The target is NrdH-redoxin from Acidimicrobiia: MTQGADDQGWVDQDSATVAVDVYWRPGCPFCSVLFRSLRRAGLPMREVNIWEDPDAAAFVRAHARGNETVPTVDVAGTVLVNPPAKAVLAYAADAGIALGEPEG

The starting binder is a nanobody, numbered sequentially along its chain: QVKLQESGGGLVQPGGSLRLSCASSVPIITIFRRGWYRQAPGKQRELVAGIGFAGTTKYADSVKGRFTISRDDAKNTVFLQMNSLTTEDTAVYYCNARLSYSSSGRAYWGQGTQVTVSS

Backbone model:
């Protein structure tokens, strides 16, 4: 039973299957290219819109030298600023993150 | 690994106050969200208060107006100020830290501190 409405992202609902967060914003072409590549590879990930989450925006700024540089990717605790898909996938493999079914 | 140390629990009379502290072994930059949870005997663990990376806060309805979460980034410490305590607040209080947005196996818990509200 999921308590979706109450938690607003604060209740610990983690599963071990999602360990990659991709921080993005609307209108980011590099983000779109990265999402396409990672989805094609089947990487399980969470897409975090920094314009809708001030904690996410602040987190990106803290890891990108004060800038809201996107895409920024957190792979199991390793934060990559504006990485290519190859780098994301390499870090994911290093972290033991299994790939799922590719998306079209 | 992340180690969380709670302190400040104890026995207090109804209407009293306590201040809980949770120190972490890692810098704040590595912690996306922190929170306080509690578990009373025979009940499930529940969120009491949370504080996010930008300082956003969330409170359980049962504690709004009585409890305040805050942080001291220089000390890597999160606090829970608990005022107007009632016997319903008796529980073990746990500090939690989530290192990333998704928390995927990277959520850490302290060992807990007992809060007992009793005359």
């Amino acid at each position: 039973m999921t308590q979706g409405a109450d938690d607003q992202g604060w209740v610990d609902q983690d599963s071990a299957t999602v360990a990659v967060d991709v921080y993005w914003r609307p209108g980011c072409p590099f983000c779109s290219v990265l999402f396409r590549s990672l989805r094609r590879a089947g990487l399980p990930m969470r897409e975090v819109n920094i314009w809708e989450d001030p904690d996410a925006a602040a987190f990106v700024r803290a890891h990108a030298r004060g800038n809201e540089t996107v895409p920024t990717v957190d792979v199991a605790g390793t934060v990559l600023v504006n990485p290519p898909a190859k780098a994301v996938l390499a870090y994911a493999a290093d972290a033991g993150i299994a790939l799922g079914e590719p998306e079209g | 690994q992340v180690k969380l140390q709670e302190s400040g629990g104890g026995l207090v009379q109804p209407g009293g106050s306590l201040r809980l502290s949770c120190a972490s072994s890692v810098p704040i930059i590595t912690i996306f969200r922190r929170g306080w949870y509690r578990q009373a005997p025979g009940k499930q663990r529940e969120l009491v208060a949370g504080i996010g990376f930008a300082g956003t806060t969330k409170y359980a309805d049962s504690v709004k107006g009585r409890f305040t979460i805050s942080r001291d980034d220089a000390k890597n410490t999160v606090f829970l100020q608990m005022n107007s305590l009632t016997t319903e607040d008796t529980a073990v209080y746990y500090c939690n830290a989530r290192l990333s947005y998704s928390s995927s196996g990277r959520a850490y818990w302290g060992q807990g501190t007992q809060v007992t509200v009793s005359s």

All effects on binding are inferred from computed models of the complex and their interfaces, not from measurements.

Would the R98L/S102A variant be predicted to bind better or worse than its parent, the starting nanobody?

Result: Worse, by prediction. Both mutations lie in CDR3. R98 hydrogen-bonds to the backbone of target G9, whereas leucine finds no lasting partner. A102 keeps the backbone hydrogen bond to target D21 but loses serine's additional bond to that residue and its contact with target V18. Binder Y101 also slips off D21. The missing polar groups probably matter, though the cost cannot be divided between the mutations.

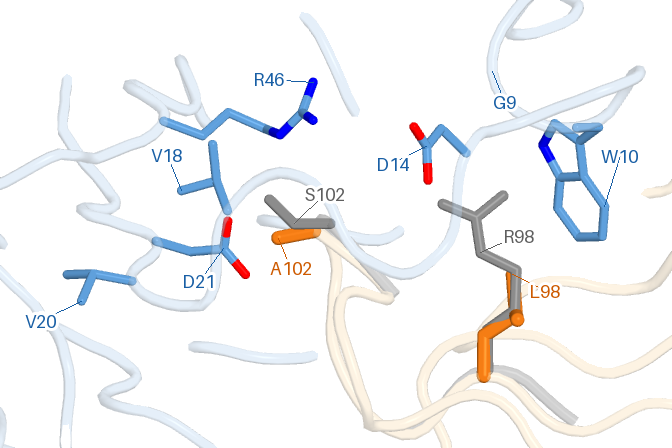
R98L and S102A near target G9, V18 and D21, with old side chains in gray, new ones in orange and target residues in blue. Each close-up shows one of several predicted models, with close polar atoms joined by dashes; only those that persist from model to model count as bonds in the text.

A colleague expects the R33Q/G52S variant to bind more poorly than the parent. Do the models agree?

Result: Yes, predicted binding is far poorer, and no reliable bound arrangement emerges. In the parent, R33 of CDR1 forms salt bridges with target D53 and D55, hydrogen-bonds to the G9 backbone and lies against W10. G52 in CDR2 only grazes target W10 and D55. Glutamine removes a positive charge and serine adds bulk, and either could be responsible.

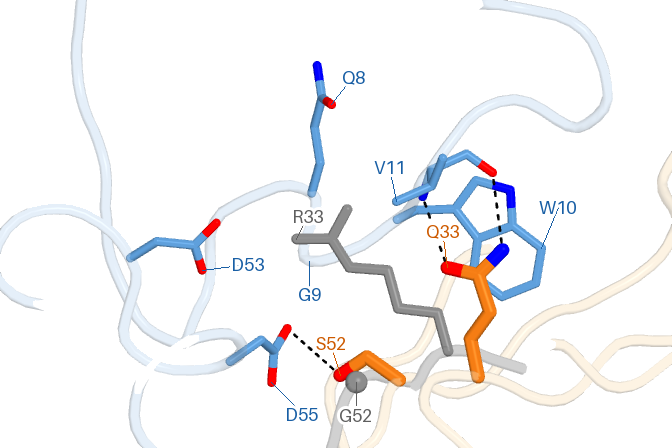
R33Q and G52S near target G9, W10, D53 and D55.

How does the I29F/R34Y variant compare with the parent in predicted affinity?

Result: It is predicted to fall far short, and the models cannot place it on the target with confidence. In the parent's CDR1, I29 rests against A62 of a target helix, while R34 only brushes target W10. Two aromatic rings may be hard to accommodate here, but these sparse contacts do not explain so large a loss.

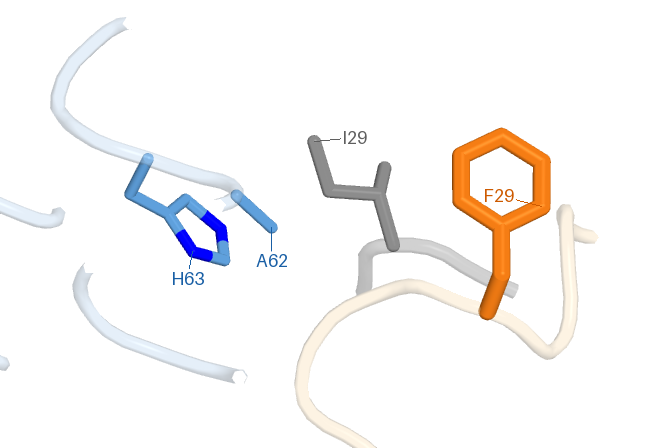
I29F near target A62 and H63, with the variant laid onto the parent's pose.

Should the G52F/Y101W variant bind better or worse than the parent in the models?

Result: Far worse in the models, again without a dependable docking position. The parent's Y101, in CDR3, lies across target strand residues D21, R46 and V48 and hydrogen-bonds to D21 through its backbone. Tryptophan enlarges that side chain, while phenylalanine puts a ring where binder G52 has none. Crowding at either site is plausible.

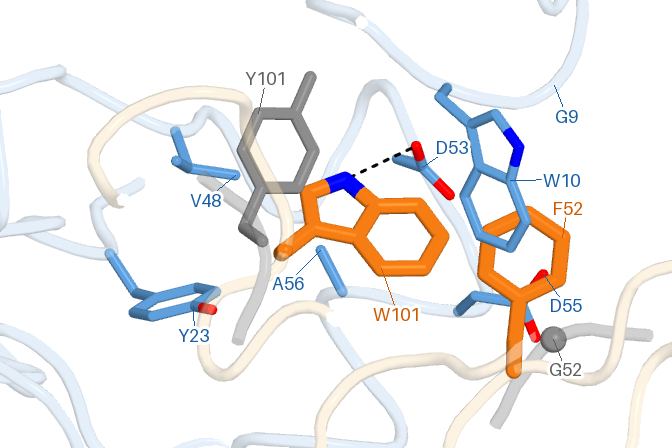
G52F and Y101W near target W10, V48 and D55.

Is it true that the A54L variant is predicted to bind more poorly than the parent?

Result: Yes, its computed binding is far poorer. A54 in CDR2 sits against target D55 and hydrogen-bonds to it through the backbone. Leucine keeps both interactions and also reaches target P54 and A58. Other contacts shift: binder K58 gains a salt bridge with target D7, while binder R33 loses its bridge with D55. The larger side chain may disturb the fit against the helix despite touching more of it.

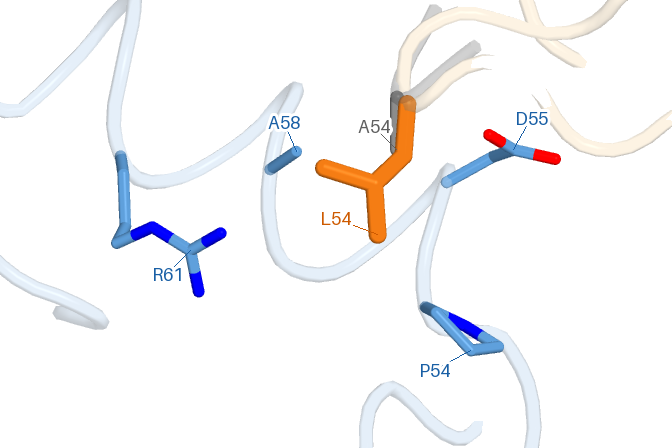
A54L near target P54, D55 and A58.

Where does the I51L/S104G variant stand against the parent in predicted affinity?

Result: It is predicted to outperform the parent and takes its place. Position 51 in CDR2 has only glancing contact with target W10, before and after. In CDR3, S104 touches target V18 and A19 and hydrogen-bonds to the V18 backbone, whereas G104 keeps just a bond between the two backbones. Binder Y37, in the framework, loses its hydrogen bond to the W10 backbone. Glycine may let the loop settle more comfortably, but neither mutation can be credited alone.

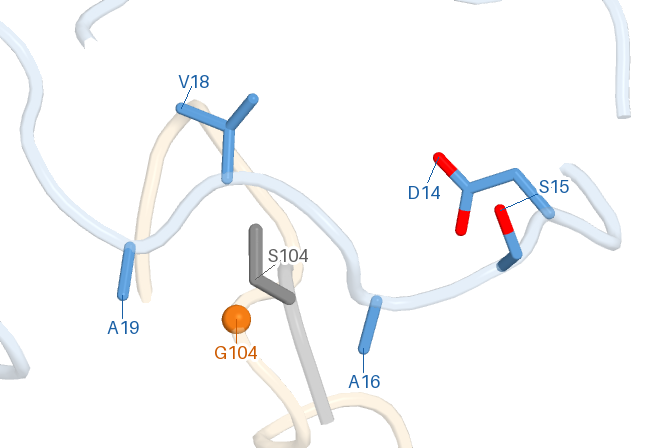
S104G near target A16, V18 and A19.

Would the G104A variant be expected to bind better or worse than this parent?

Result: Neither; predicted binding is about the same, and the parent keeps G104. Alanine exchanges the backbone hydrogen bond with target V18 for close contact with T17, V18 and A19, and binder W109 picks up contact with target D12. The gains and the loss seem to balance, so glycine is not essential here.

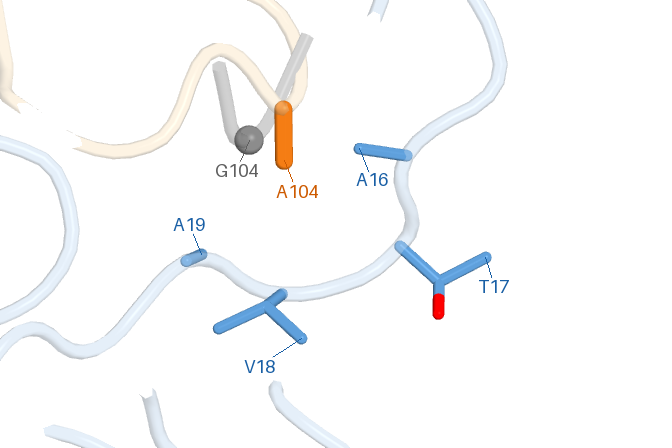
G104A near target T17, V18 and A19.

Suppose a colleague says that the G52F variant should bind more poorly than the parent. Does the prediction bear this out?

Result: It does, by a large margin. The new ring presses against target W10, which glycine only skims, and binder Y37 regains its hydrogen bond. However, binder R33 loses its bond to target G9, binder F53 stops resting against target D55, and binder T56 loses its hydrogen bond to D55. The ring probably wedges its neighbors away from their partners. G52F alone could therefore account for the poor showing of G52F/Y101W, leaving the effect of Y101W unknown.

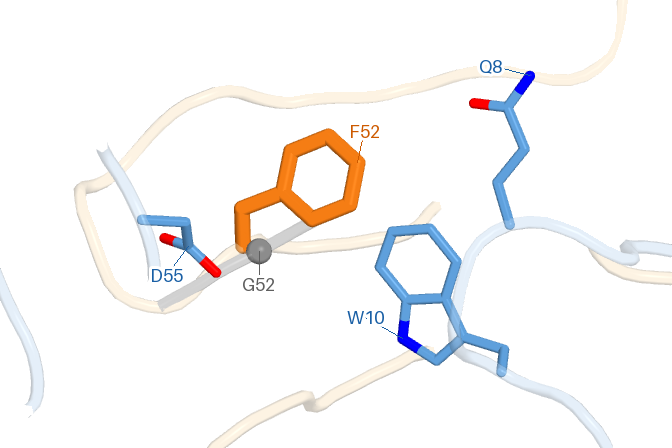
G52F near target Q8, W10 and D55.

How does the computed affinity of the F53V variant compare with the parent's?

Result: It falls short of the parent in the models. F53 in CDR2 spreads over target helix residues D55, A58, F59 and A62. Valine keeps the contact and backbone hydrogen bond with D55 but cannot reach the other three. Binder Y37 and A54 gain contacts, which apparently do not make up for uncovering this hydrophobic patch.

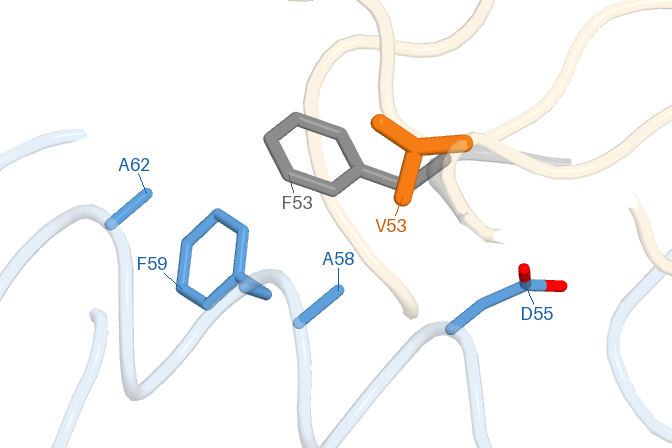
F53V near target D55, A58, F59 and A62.

Is the K58L variant predicted to bind better or worse than the parent?

Result: Neither; the predictions are comparable, and the parent keeps K58. This CDR2 lysine lies against target W10, and leucine does the same while also touching target A5. Binder Y37 and S103 gain hydrogen bonds to the target backbone, and binder R98 loses one. Lysine's carbon chain seems more useful here than its charge.

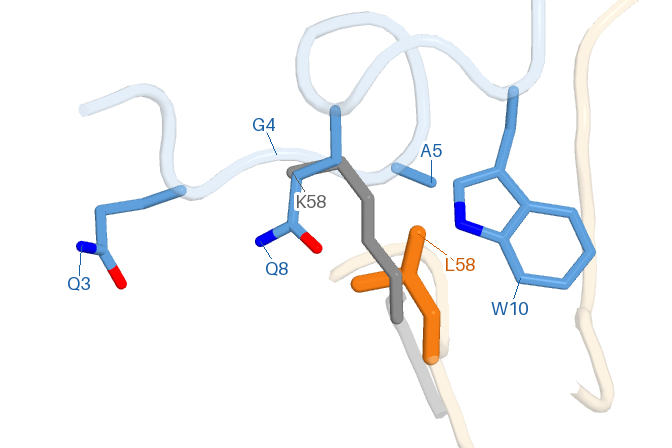
K58L near target A5 and W10.

Do the models support the claim that the R33G variant binds more poorly than the parent?

Result: Yes, predicted binding is much weaker. In this parent, R33 forms a salt bridge with target D53, hydrogen-bonds to the G9 backbone and leans on W10. Glycine is left with only faint contact with G9 and W10. In CDR3, R98 and S100 also lose hydrogen bonds, to target W10 and D74 respectively. Arginine's reach and charge appear central, which fits the R33Q/G52S outcome too.

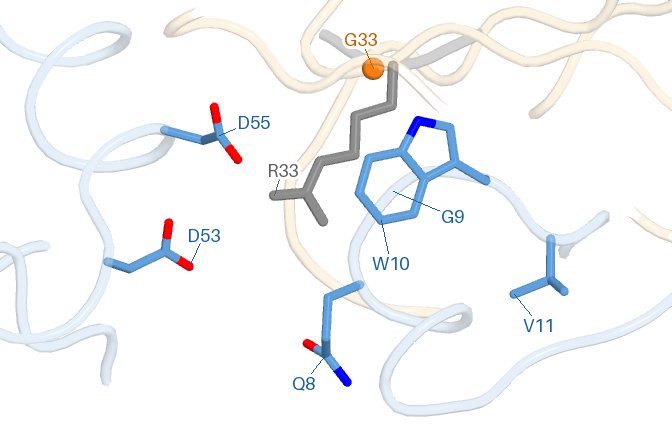
R33G near target G9, W10, D53 and D55.

How does the S102H variant measure up to the parent in modelled affinity?

Result: Its predicted affinity is lower. Histidine keeps the backbone hydrogen bond to target D21 and lies against D21 and R46, but gives up serine's second bond to D21 and the contact with V18. Binder Y101 loses its packing against D21 and R46, though it gains a hydrogen bond to target D53. The imidazole ring seems to displace its neighbor without replacing what the hydroxyl provides.

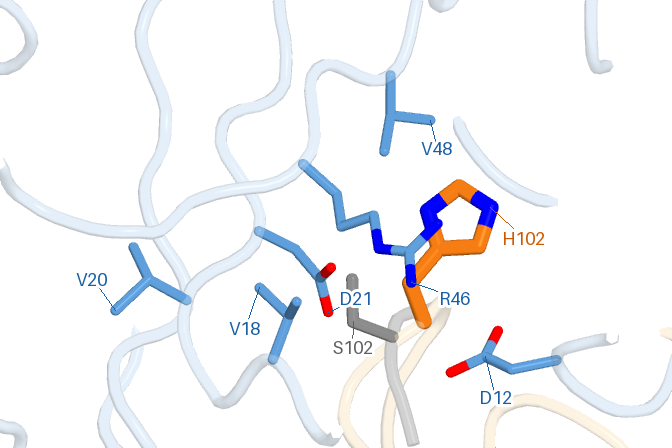
S102H near target V18, D21 and R46.

Would the S102G variant be predicted to bind better or worse than the parent?

Result: Worse, according to the models. Glycine loses both hydrogen bonds to target D21 and the contact with V18, remaining only loosely near D21 and R46. Binder S100 also loses its bond to target D74, although Y37 regains its bond to W10. Alanine, histidine and glycine all lack serine's side-chain bond to D21, suggesting that a small hydrogen-bond donor suits this spot.

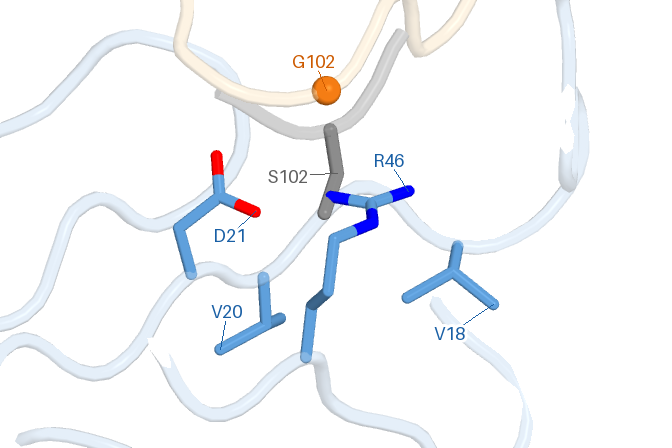
S102G near target V18, D21 and R46.

A colleague suspects that the G55L variant binds more poorly than the parent. Is that what the models predict?

Result: No, it is predicted to bind more strongly and becomes the parent. Binder position 55, in CDR2, is only marginally in contact with target D55 as either glycine or leucine. The gains lie elsewhere: binder Y37 hydrogen-bonds to the target W10 backbone, and binder G105 forms a backbone hydrogen bond with target A16. Leucine may influence the loop's shape, but its own contacts do not explain the improvement.

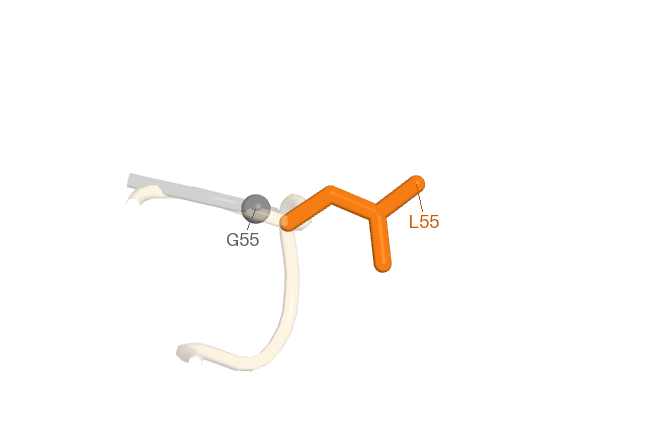
G55L, with no target residue close enough to be drawn.

How does the F53W variant compare with this parent in predicted affinity?

Result: It is predicted to fall far below the parent. Like phenylalanine, tryptophan covers target D55, A58, F59 and A62 and keeps the backbone hydrogen bond to D55. The one evident loss, the bond from binder S100 to target D74, hardly explains so large a drop. Taken with F53V, this suggests that the patch suits a ring of phenylalanine's size.

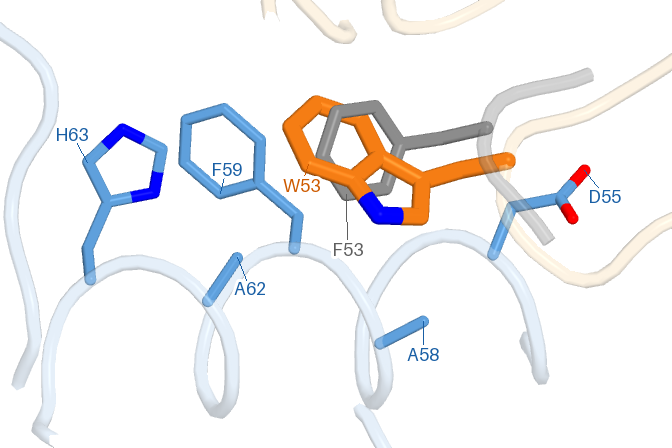
F53W near target D55, A58, F59 and A62.

Should the A54L/S103A variant bind better or worse than the parent in the models?

Result: Far worse, by prediction. L54 keeps its backbone hydrogen bond to target D55 but packs against A58 instead of P54 and D55. Position 103 in CDR3 only skirts target S15 and A16 with either side chain. Despite new contacts from binder I29 and L55, binder R33 loses its salt bridge with D55, T56 leaves target P54, and S100 loses its bond to D74. Leucine is the likelier cause, since A54L alone also fares badly on the starting nanobody.

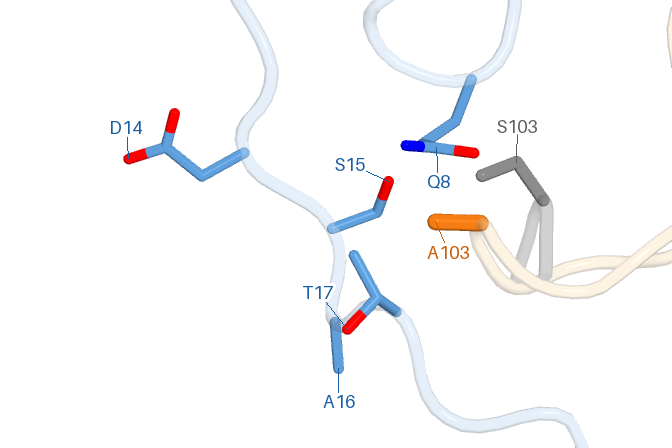
S103A near target D14, S15 and A16.

The best design overall carries I51L, G55L and S104G, has a confidently modelled interface and is predicted to bind better than the starting nanobody: QVKLQESGGGLVQPGGSLRLSCASSVPIITIFRRGWYRQAPGKQRELVAGLGFALTTKYADSVKGRFTISRDDAKNTVFLQMNSLTTEDTAVYYCNARLSYSSGGRAYWGQGTQVTVSS

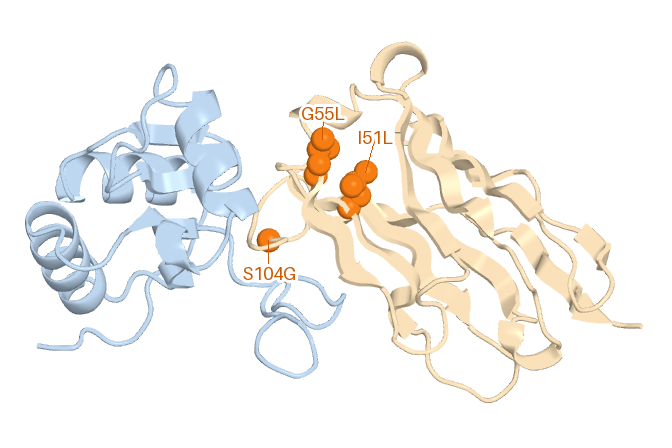
The final complex, with the target in pale blue, the binder in pale orange and the side chains that differ from the start as orange spheres.

Against this target, the predictions favor a long, positively charged side chain at binder position 33, where arginine reaches target D53, D55, G9 and W10. They favor phenylalanine at 53 on the helix's hydrophobic patch, flanked by small residues at 52 and 54, with T56 hydrogen-bonding to target D55. In CDR3, they favor serine at 102 for bonding to target D21. The best design also retains F32 against the helix, Y101 across the strands and R98 at target G9, though none is tested alone.

There is more freedom at binder position 58, which accepts lysine or leucine, and at 104, which accepts glycine or alanine, while leucine at 55 appears to help indirectly. The models argue against removing the side chain at 33, adding bulk at 52 or 54, shrinking or enlarging the ring at 53, and giving up the hydroxyl at 102.